A phenylalanine on a helix lies at the centre of this site, flanked by charged side chains and two polar loops. The target is the ribosomal protein eL8/eL30/eS12/Gadd45 domain-containing protein of Staphylococcus felis, possibly just one domain of it. All structures and binding effects here are computed, not measured, and may be mistaken.

Target sequence: MNHQSFLNFLGIAMRAGKVKTGEAVILTELKKKQLKLVLIAKDASKNTQHQMINKCNTYQIPYRIVCDRFELGNALGKSARVNVGITDQGFAKKLISMIDE

Starting antibody Fv: VH: DVQLQESGPSLVKPSQTLSLTCSVTGDSITSDNWSWIRKFPGNRLEYMGYVFSDGSARYNPSLKSRISITRDTSKNQYYLDLNSVTTEDTATYYCANFFQEYWGQGTLVTVSA VL: DIVLTQSPATLSVTPGNSVSLSCRASQSVEKNLHWYQQKSHESPRLLIKAASTRASGIPSRFSGSGSGTDFTLSINSVETEDFGMYFCQQMSKFPITFGGGTKLEIK

Modelled complex:
């Protein structure tokens, strides 16, 4: 995966209004089935990763463990972030293809 | 009951490499991220960097290419190597988990000719 | 790098009185601000994480508040065991940085 291209595209998704962040917000959007992808930082705690993965599996939403919290936060113009939700299928599909590449 | 213990030399000459070991007991080093932090004379703390659970690392830019943090999962240890030291690297060196809930006791390293 | 400015540099207090220690960030760190205590010849001890959450085993006389750029550590009814150094730390942006510390000493 080209890290900088991925992070740049994540920034585009944020500016398009297709990104949610914050554990409580992401859990709410998962319950509403409004998320198409959840990104989880690889430096998130074991408990944080397990909790979010379990919720994604419950609501059948794809997830990927990628980047660190500082990279994710910076791509969004925010403080460090361990969870990032994508609300648009087109952005989600492209992001997944970049990670799996 | 996670415990961390630093080990290594207490005296290093300028231009040499400072090498320290952190031994971790009570948890696997693959279950957390692990950091090196140092405290200079005068009570200034510097976060040096950390190693991820997958073995990759992130370093403070102030240390540039002088720093390496690595690990050996079979020994449950992680390591600091700091190259080309000067007297300004004299400090107490701590190992800690990522969120610094657990700290080693610290080891004073003096860089002196 | 995010600079954390702690004030005052030294704070003298009679045991039993309450104090507040200040930490100001050069840019917003949201709530990614942590407080540590370090007594002489000891390792730092985590007191407060995420601006306001006490770490495990920390007495209730310690409390933290603030978000963004201005943060406060409060100690109600200071005890003799509380004297020492106090540091704030941000984990909002890399590199992670610490404040210069406040020394809490007996008046």
């Amino acid at each position: 995966m080209n890290h900088q291209s991925f992070l740049n595209f994540l920034g585009i998704a944020m500016r398009a209004g297709k990104v949610k962040t914050g554990e409580a917000v992401i859990l709410t959007e998962l319950k509403k089935k409004q998320l198409k992808l959840v990104l989880i930082a690889k430096d998130a705690s074991k408990n944080t990763q397990h909790q979010m993965i379990n919720k994604c599996n419950t609501y059948q939403i794809p997830y990927r463990i990628v980047c660190d919290r500082f990279e994710l936060g910076n791509a969004l113009g925010k403080s460090a972030r361990v969870n990032v939700g994508i609300t648009d299928q087109g952005f989600a599909k492209k992001l997944i293809s970049m990670i799996d590449e | 009951d996670v415990q961390l213990q630093e080990s290594g030399p207490s005296l290093v000459k300028p231009s040499q490499t400072l090498s320290l070991t952190c031994s971790v007991t009570g948890d696997s080093i693959t279950s957390d991220n692990w950091s090196w932090i140092r405290k200079f004379p005068g009570n200034r703390l510097e976060y040096m960097g950390y190693v991820f659970s997958d073995g990759s690392a992130r370093y403070n830019p102030s240390l540039k290419s002088r720093i390496s943090i690595t690990r050996d999962t079979s020994k449950n240890q992680y390591y600091l190597d700091l190259n080309s030291v000067t007297t300004e690297d004299t400090a107490t060196y701590y190992c800690a988990n990522f969120f610094q809930e657990y700290w080693g006791q610290g080891t004073l390293v003096t860089v002196s000719a | 790098d995010i600079v954390l400015t702690q004030s005052p540099a030294t704070l003298s207090v009679t045991p039993g009185n309450s104090v507040s220690l200040s930490c100001r960030a050069s840019q917003s760190v949201e709530k990614n601000l942590h407080w540590y205590q370090q007594k002489s010849h000891e390792s730092p001890r985590l007191l407060i994480k995420a601006a306001s959450t006490r770490a495990s085993g920390i007495p209730s006389r310690f409390s933290g508040s603030g978000s963004g750029t201005d943060f406060t550590l409060s100690i109600n009814s200071v005890e003799t065991e509380d004297f020492g150094m106090y540091f704030c730390q941000q984990m909002s942006k890399f590199p992670i940085t610490f404040g210069g510390g406040t020394k809490l000493e007996i008046k």

Antibody residues carry H: or L: for the heavy or light chain, and target residues have no prefix. Numbering is sequential along each chain.

In the starting model, Phe70 is surrounded by H:Tyr50, H:Phe98, L:Phe94 and L:Ile96. The heavy chain also meets Lys42, Asp43, Asp68 and Arg69, while the light chain holds the loop from Lys78 to Arg81. This Fv is the current lead until a design outranks it.

H:Asn33Trp, in CDR-H1, ranks far worse. The asparagine rests against Asp43 and hydrogen-bonds to its backbone, whereas the tryptophan design cannot be placed reliably on the target. A bulky indole probably cannot reproduce that close polar fit.

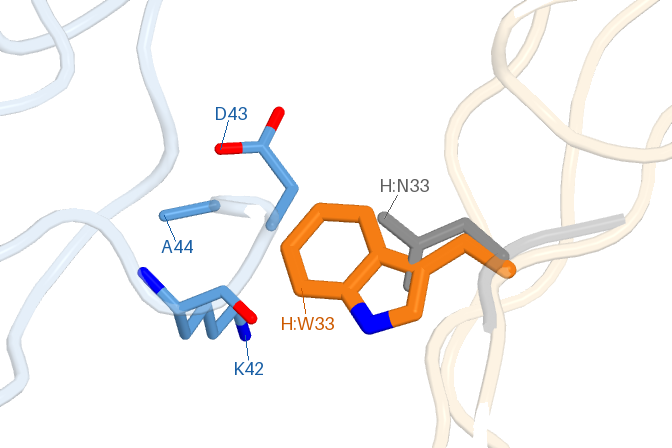
H:Asn33Trp overlaid on the lead's pose near Lys42, Asp43 and Ala44, with the old side chain gray, the new one orange and target residues blue. Throughout, dashed lines are the polar contacts of just the one model drawn; the text goes by what most predictions agree on, which may be fewer bonds.

H:Arg58Ala, in CDR-H2, is predicted to bind much worse. The arginine lies against Asp68 and forms a salt bridge with it. Alanine has neither the reach nor the charge, which may be why the binding orientation becomes uncertain.

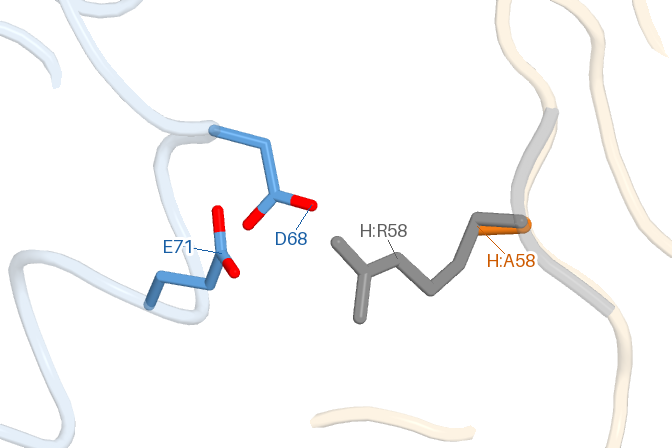
H:Arg58Ala beside Asp68 and Glu71.

With H:Arg58Asp/L:Asn32Asp, the modelled interface deteriorates sharply, leaving no dependable structure. An acid replaces the partner of Asp68 and plausibly repels it. L:Asn32, in CDR-L1, hydrogen-bonds to Ser79 in the lead, but the effect of changing it cannot be separated here.

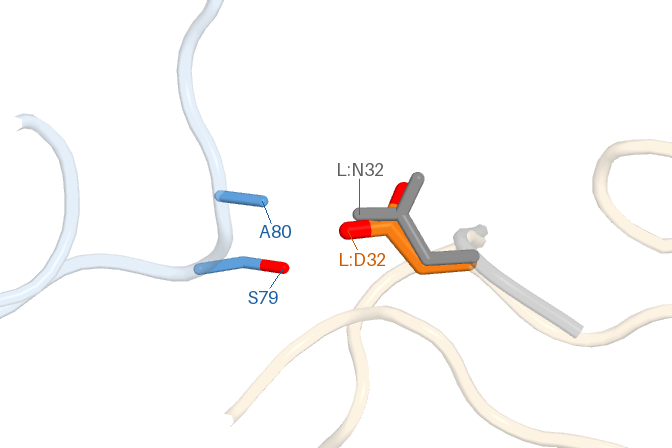
L:Asn32Asp overlaid on the lead's pose near Ser79 and Ala80.

L:Ile96Phe, in CDR-L3, ranks far worse than the current lead. Isoleucine sits against Phe70, and no convincing complex emerges with phenylalanine. Another ring may overcrowd a pocket already lined with aromatics.

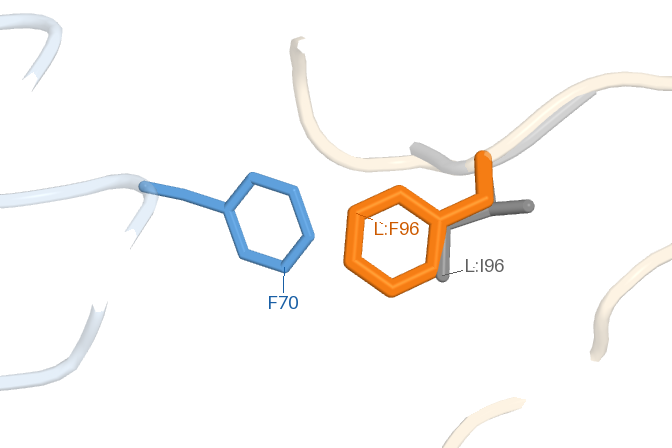
L:Ile96Phe superimposed on the lead's pose at Phe70.

Much worse binding is predicted for H:Phe52Tyr/L:Ser92Thr. In the lead, H:Phe52 of CDR-H2 covers Lys42, Asp43 and Asp68, while L:Ser92 of CDR-L3 hydrogen-bonds to Ser79 and, backbone to backbone, to Ala80. The added hydroxyl or methyl could crowd these contacts, but the model is too uncertain to tell.

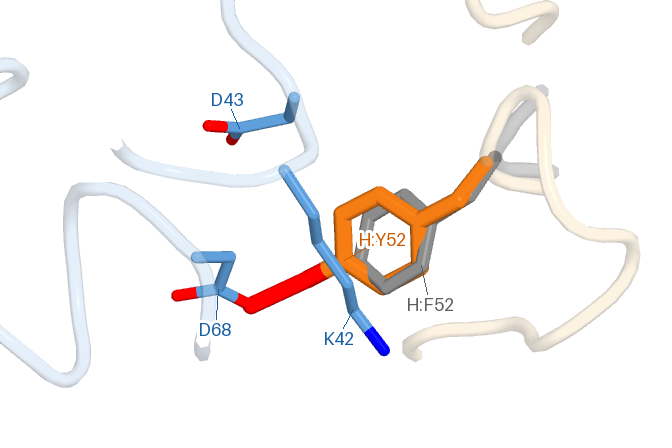
H:Phe52Tyr with Lys42, Asp43 and Asp68.

H:Phe52Ile ranks far better and becomes the current lead. Isoleucine keeps the contacts with Lys42 and Asp43 and gives up Asp68, while H:Tyr50 now nestles against Asp43 as well as hydrogen-bonding to it. The smaller, branched side chain may let CDR-H2 settle more snugly on this loop.

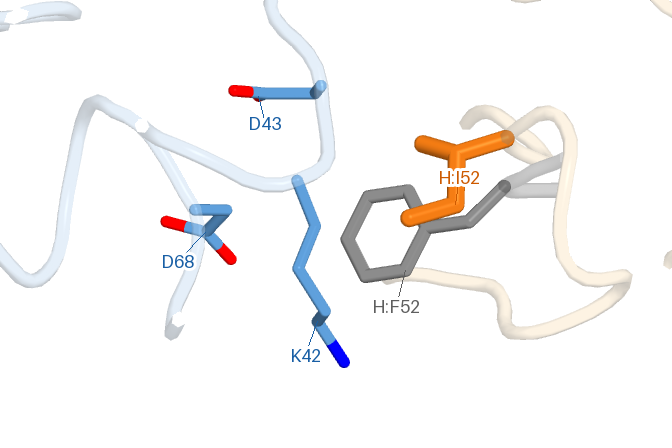
H:Phe52Ile with Lys42, Asp43 and Asp68.

Adding H:Ser53Ile, next along CDR-H2, improves the modelled interface, and the mutation is kept. Serine only grazes Lys42 and Lys46, whereas isoleucine leans on Lys46, and H:Ser31 gains a backbone-to-backbone hydrogen bond with that residue. Lysine's long hydrocarbon stem probably suits a nonpolar neighbour.

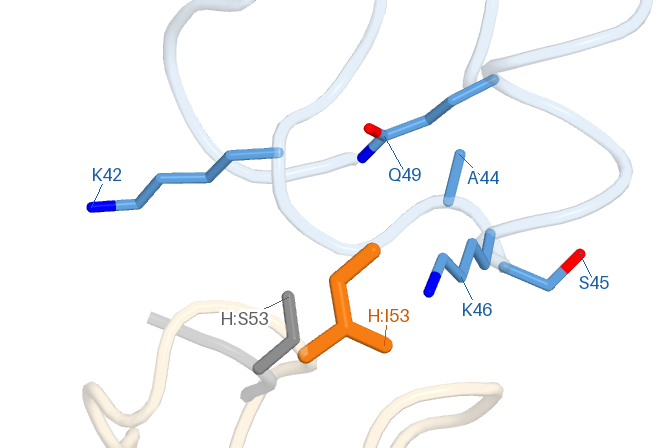
H:Ser53Ile among Lys42, Ala44, Ser45, Lys46 and Gln49.

H:Asn33Tyr/L:Glu30Gly is predicted to bind far worse than this new lead and yields no trustworthy complex. It replaces the asparagine that holds Asp43 and strips away a CDR-L1 glutamate that hydrogen-bonds to the Ser79 backbone and forms a salt bridge with Arg81. Either loss could be responsible.

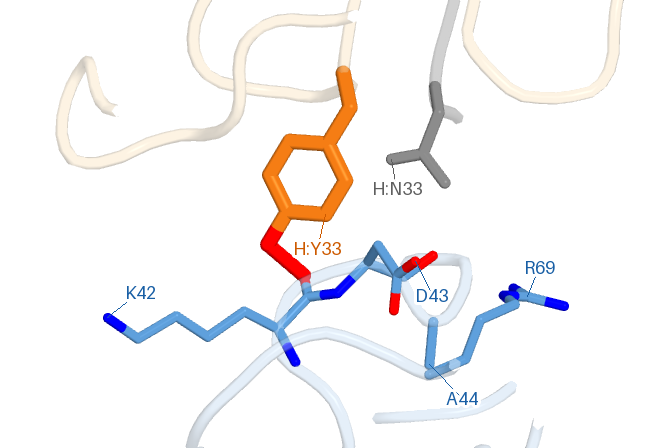
H:Asn33Tyr near Lys42, Asp43, Ala44 and Arg69.

The pair H:Asn33Asp/H:Ser56Arg ranks much worse, with its placement unresolved. Aspartate keeps the size of H:Asn33 but loses the amide donor and brings negative charge to Asp43. In CDR-H2, arginine replaces a serine that just brushes Lys42. Like-charge repulsion is plausible at both positions.

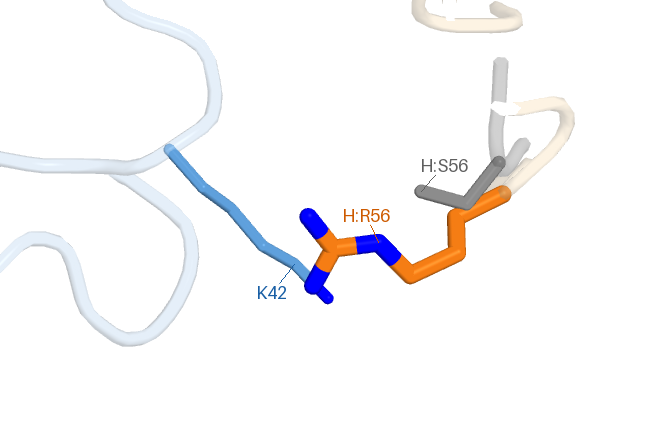
H:Ser56Arg overlaid on the lead's pose beside Lys42.

With H:Phe98Gln/L:Asn32Phe, the modelled interface deteriorates. H:Phe98, in CDR-H3, presses on Arg69 and Phe70, while glutamine only skims Asp43 and Arg69. L:Phe32 lies against Ser79 without the old hydrogen bond. H:Phe99 gains packing with Arg69 and L:Glu30 a hydrogen bond to Ser79, but H:Ser31 loses its bond to Lys46, and the losses apparently dominate.

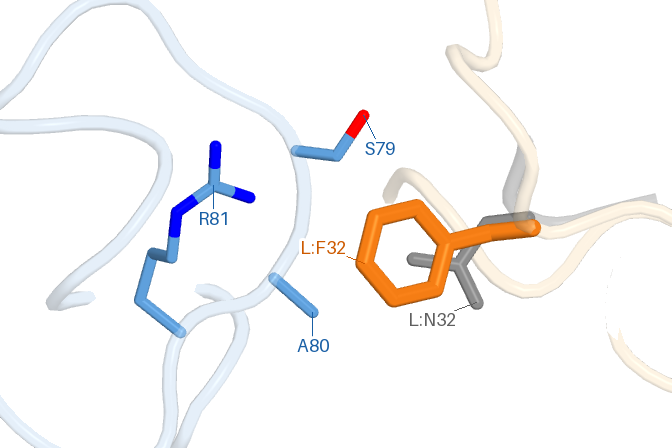
L:Asn32Phe beside Ser79, Ala80 and Arg81.

L:Phe94Trp, in CDR-L3, leaves the ranking essentially unchanged and is not adopted. Both rings contact Phe70, suggesting that this side of the pocket has room for a larger aromatic but gains nothing from it.

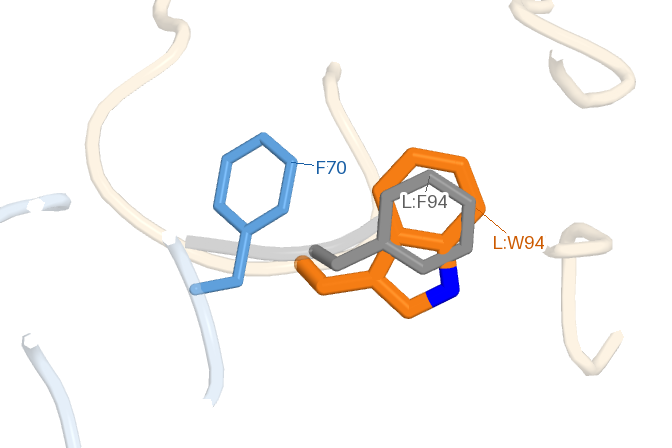
L:Phe94Trp next to Phe70.

L:Ser92Tyr is predicted to bind far worse. Tyrosine lies against Lys78 and Ser79 but forfeits serine's hydrogen bonds to Ser79 and Ala80. L:Glu30 also loses its Ser79 packing and Arg81 salt bridge, and L:Lys93 its bond to the Lys78 backbone. The large ring seems to pry this polar network apart.

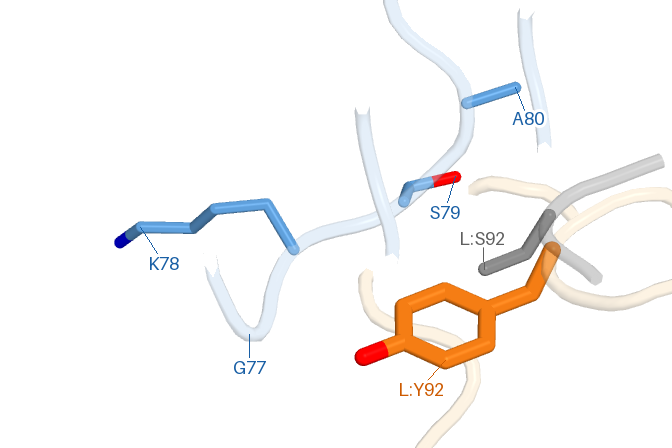
L:Ser92Tyr with Gly77, Lys78, Ser79 and Ala80.

On its own, H:Phe98Gln ranks far worse. Packing against Arg69 and Phe70 again gives way to glancing contacts, and the H:Ser31 bond to Lys46 disappears. A new salt bridge from H:Asp54 to Lys42 does not compensate, so the ring's hydrophobic cover appears important. The milder result of the earlier pair suggests that L:Asn32Phe cushions this loss.

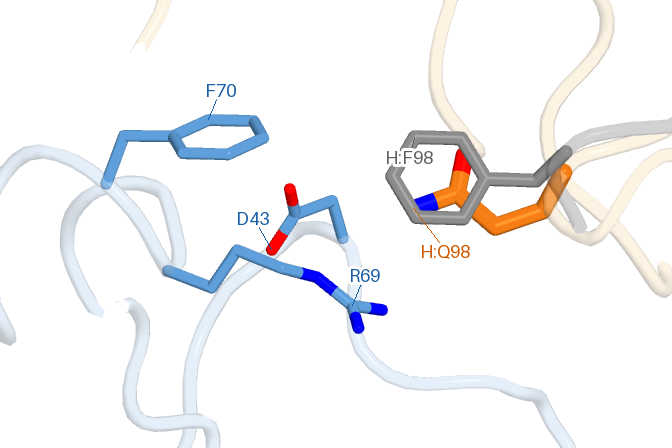
H:Phe98Gln near Asp43, Arg69 and Phe70.

Worse binding is predicted for H:Ile52Leu/L:Phe94Leu. The leucines keep the same partners, Lys42 and Asp43 for one and Phe70 for the other. H:Ile53 gains contact with Ser45 and H:Phe99 with Arg69, while H:Ser31 loses its bond to Lys46. Side-chain shape may matter, but neither mutation can be singled out.

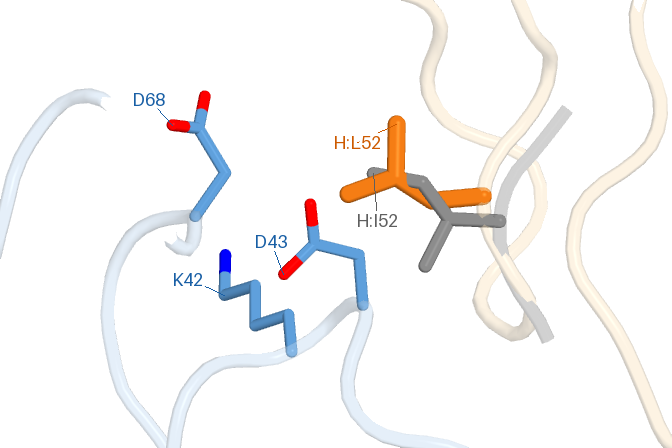
H:Ile52Leu with Lys42, Asp43 and Asp68.

L:Met91Tyr, in CDR-L3, makes the modelled interface deteriorate severely. Both side chains have only marginal contact with Phe70 and Ala80, so the effect is probably indirect. Hydrogen bonds from L:Asn32 to Ser79 and H:Ser31 to Lys46 are lost, although H:Asp54, H:Phe99 and L:Glu30 gain interactions. The rigid ring may displace neighbouring loops.

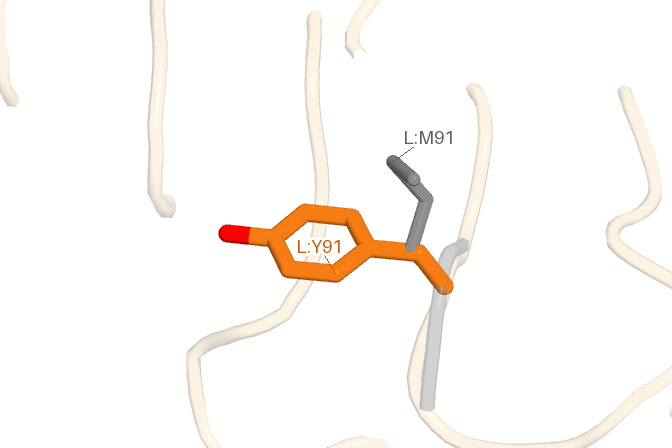
L:Met91Tyr, with no target residue close enough to draw.

H:Phe99Tyr, in CDR-H3, ranks about level with the current lead and is set aside. Phenylalanine scarcely reaches Arg69, while tyrosine hydrogen-bonds to it. Such a bond may do little more than replace one to water.

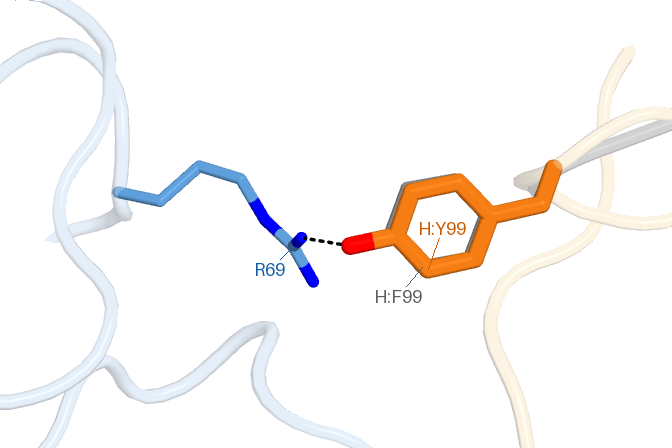
H:Phe99Tyr beside Arg69.

H:Phe99His/L:Asn32Asp is predicted to bind better, and both mutations are kept. The contacts do not explain the gain: histidine remains at the fringe of Arg69, and aspartate retains the hydrogen bond to Ser79. Negative charge may suit a loop bearing Lys78 and Arg81, but neither mutation is tested alone.

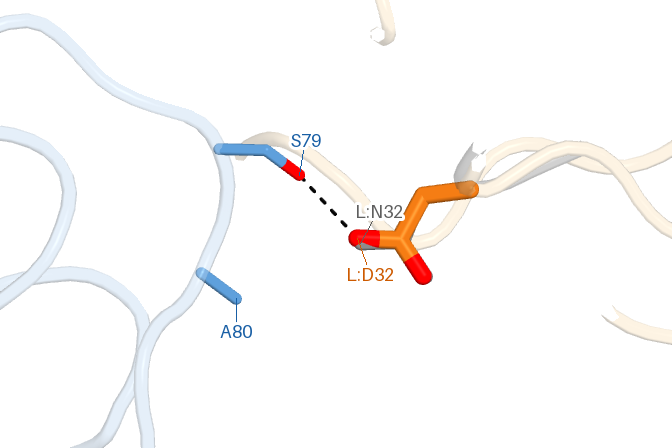
L:Asn32Asp beside Ser79 and Ala80.

The best design overall is H:Phe52Ile/H:Ser53Ile/H:Phe99His/L:Asn32Asp. It ranks far better than the start, and its interface is predicted with confidence.

Final Fv: VH: DVQLQESGPSLVKPSQTLSLTCSVTGDSITSDNWSWIRKFPGNRLEYMGYVIIDGSARYNPSLKSRISITRDTSKNQYYLDLNSVTTEDTATYYCANFHQEYWGQGTLVTVSA VL: DIVLTQSPATLSVTPGNSVSLSCRASQSVEKDLHWYQQKSHESPRLLIKAASTRASGIPSRFSGSGSGTDFTLSINSVETEDFGMYFCQQMSKFPITFGGGTKLEIK

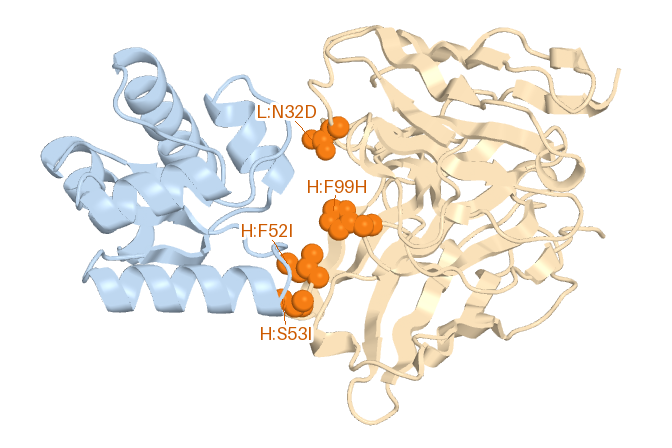
The final complex, with the target pale blue, the antibody pale orange and side chains that differ from the start as orange spheres.

For this target, the predictions favor a hydrophobic pocket around Phe70 with closely fitted polar contacts on either side. The pocket comes from H:Tyr50, H:Phe98, the aliphatic L:Ile96, and either phenylalanine or tryptophan at L:94. Along Lys42 to Lys46, they favor isoleucine at H:52 and H:53, with the neutral amide of H:Asn33 holding the Asp43 backbone.

The preferred designs also match charges, pairing H:Arg58 with Asp68 and L:Glu30 with Arg81. They meet Ser79 with small hydrogen-bonding side chains: serine at L:92, and aspartate or asparagine at L:32. The peripheral H:99 accepts several kinds of ring.

The models argue against bulky aromatics at H:33, L:91, L:92 and L:96, against trading the H:Phe98 ring for glutamine, and against removing H:Arg58. Acids facing Asp43 or Asp68 also look unfavorable, though that evidence comes only from paired mutations.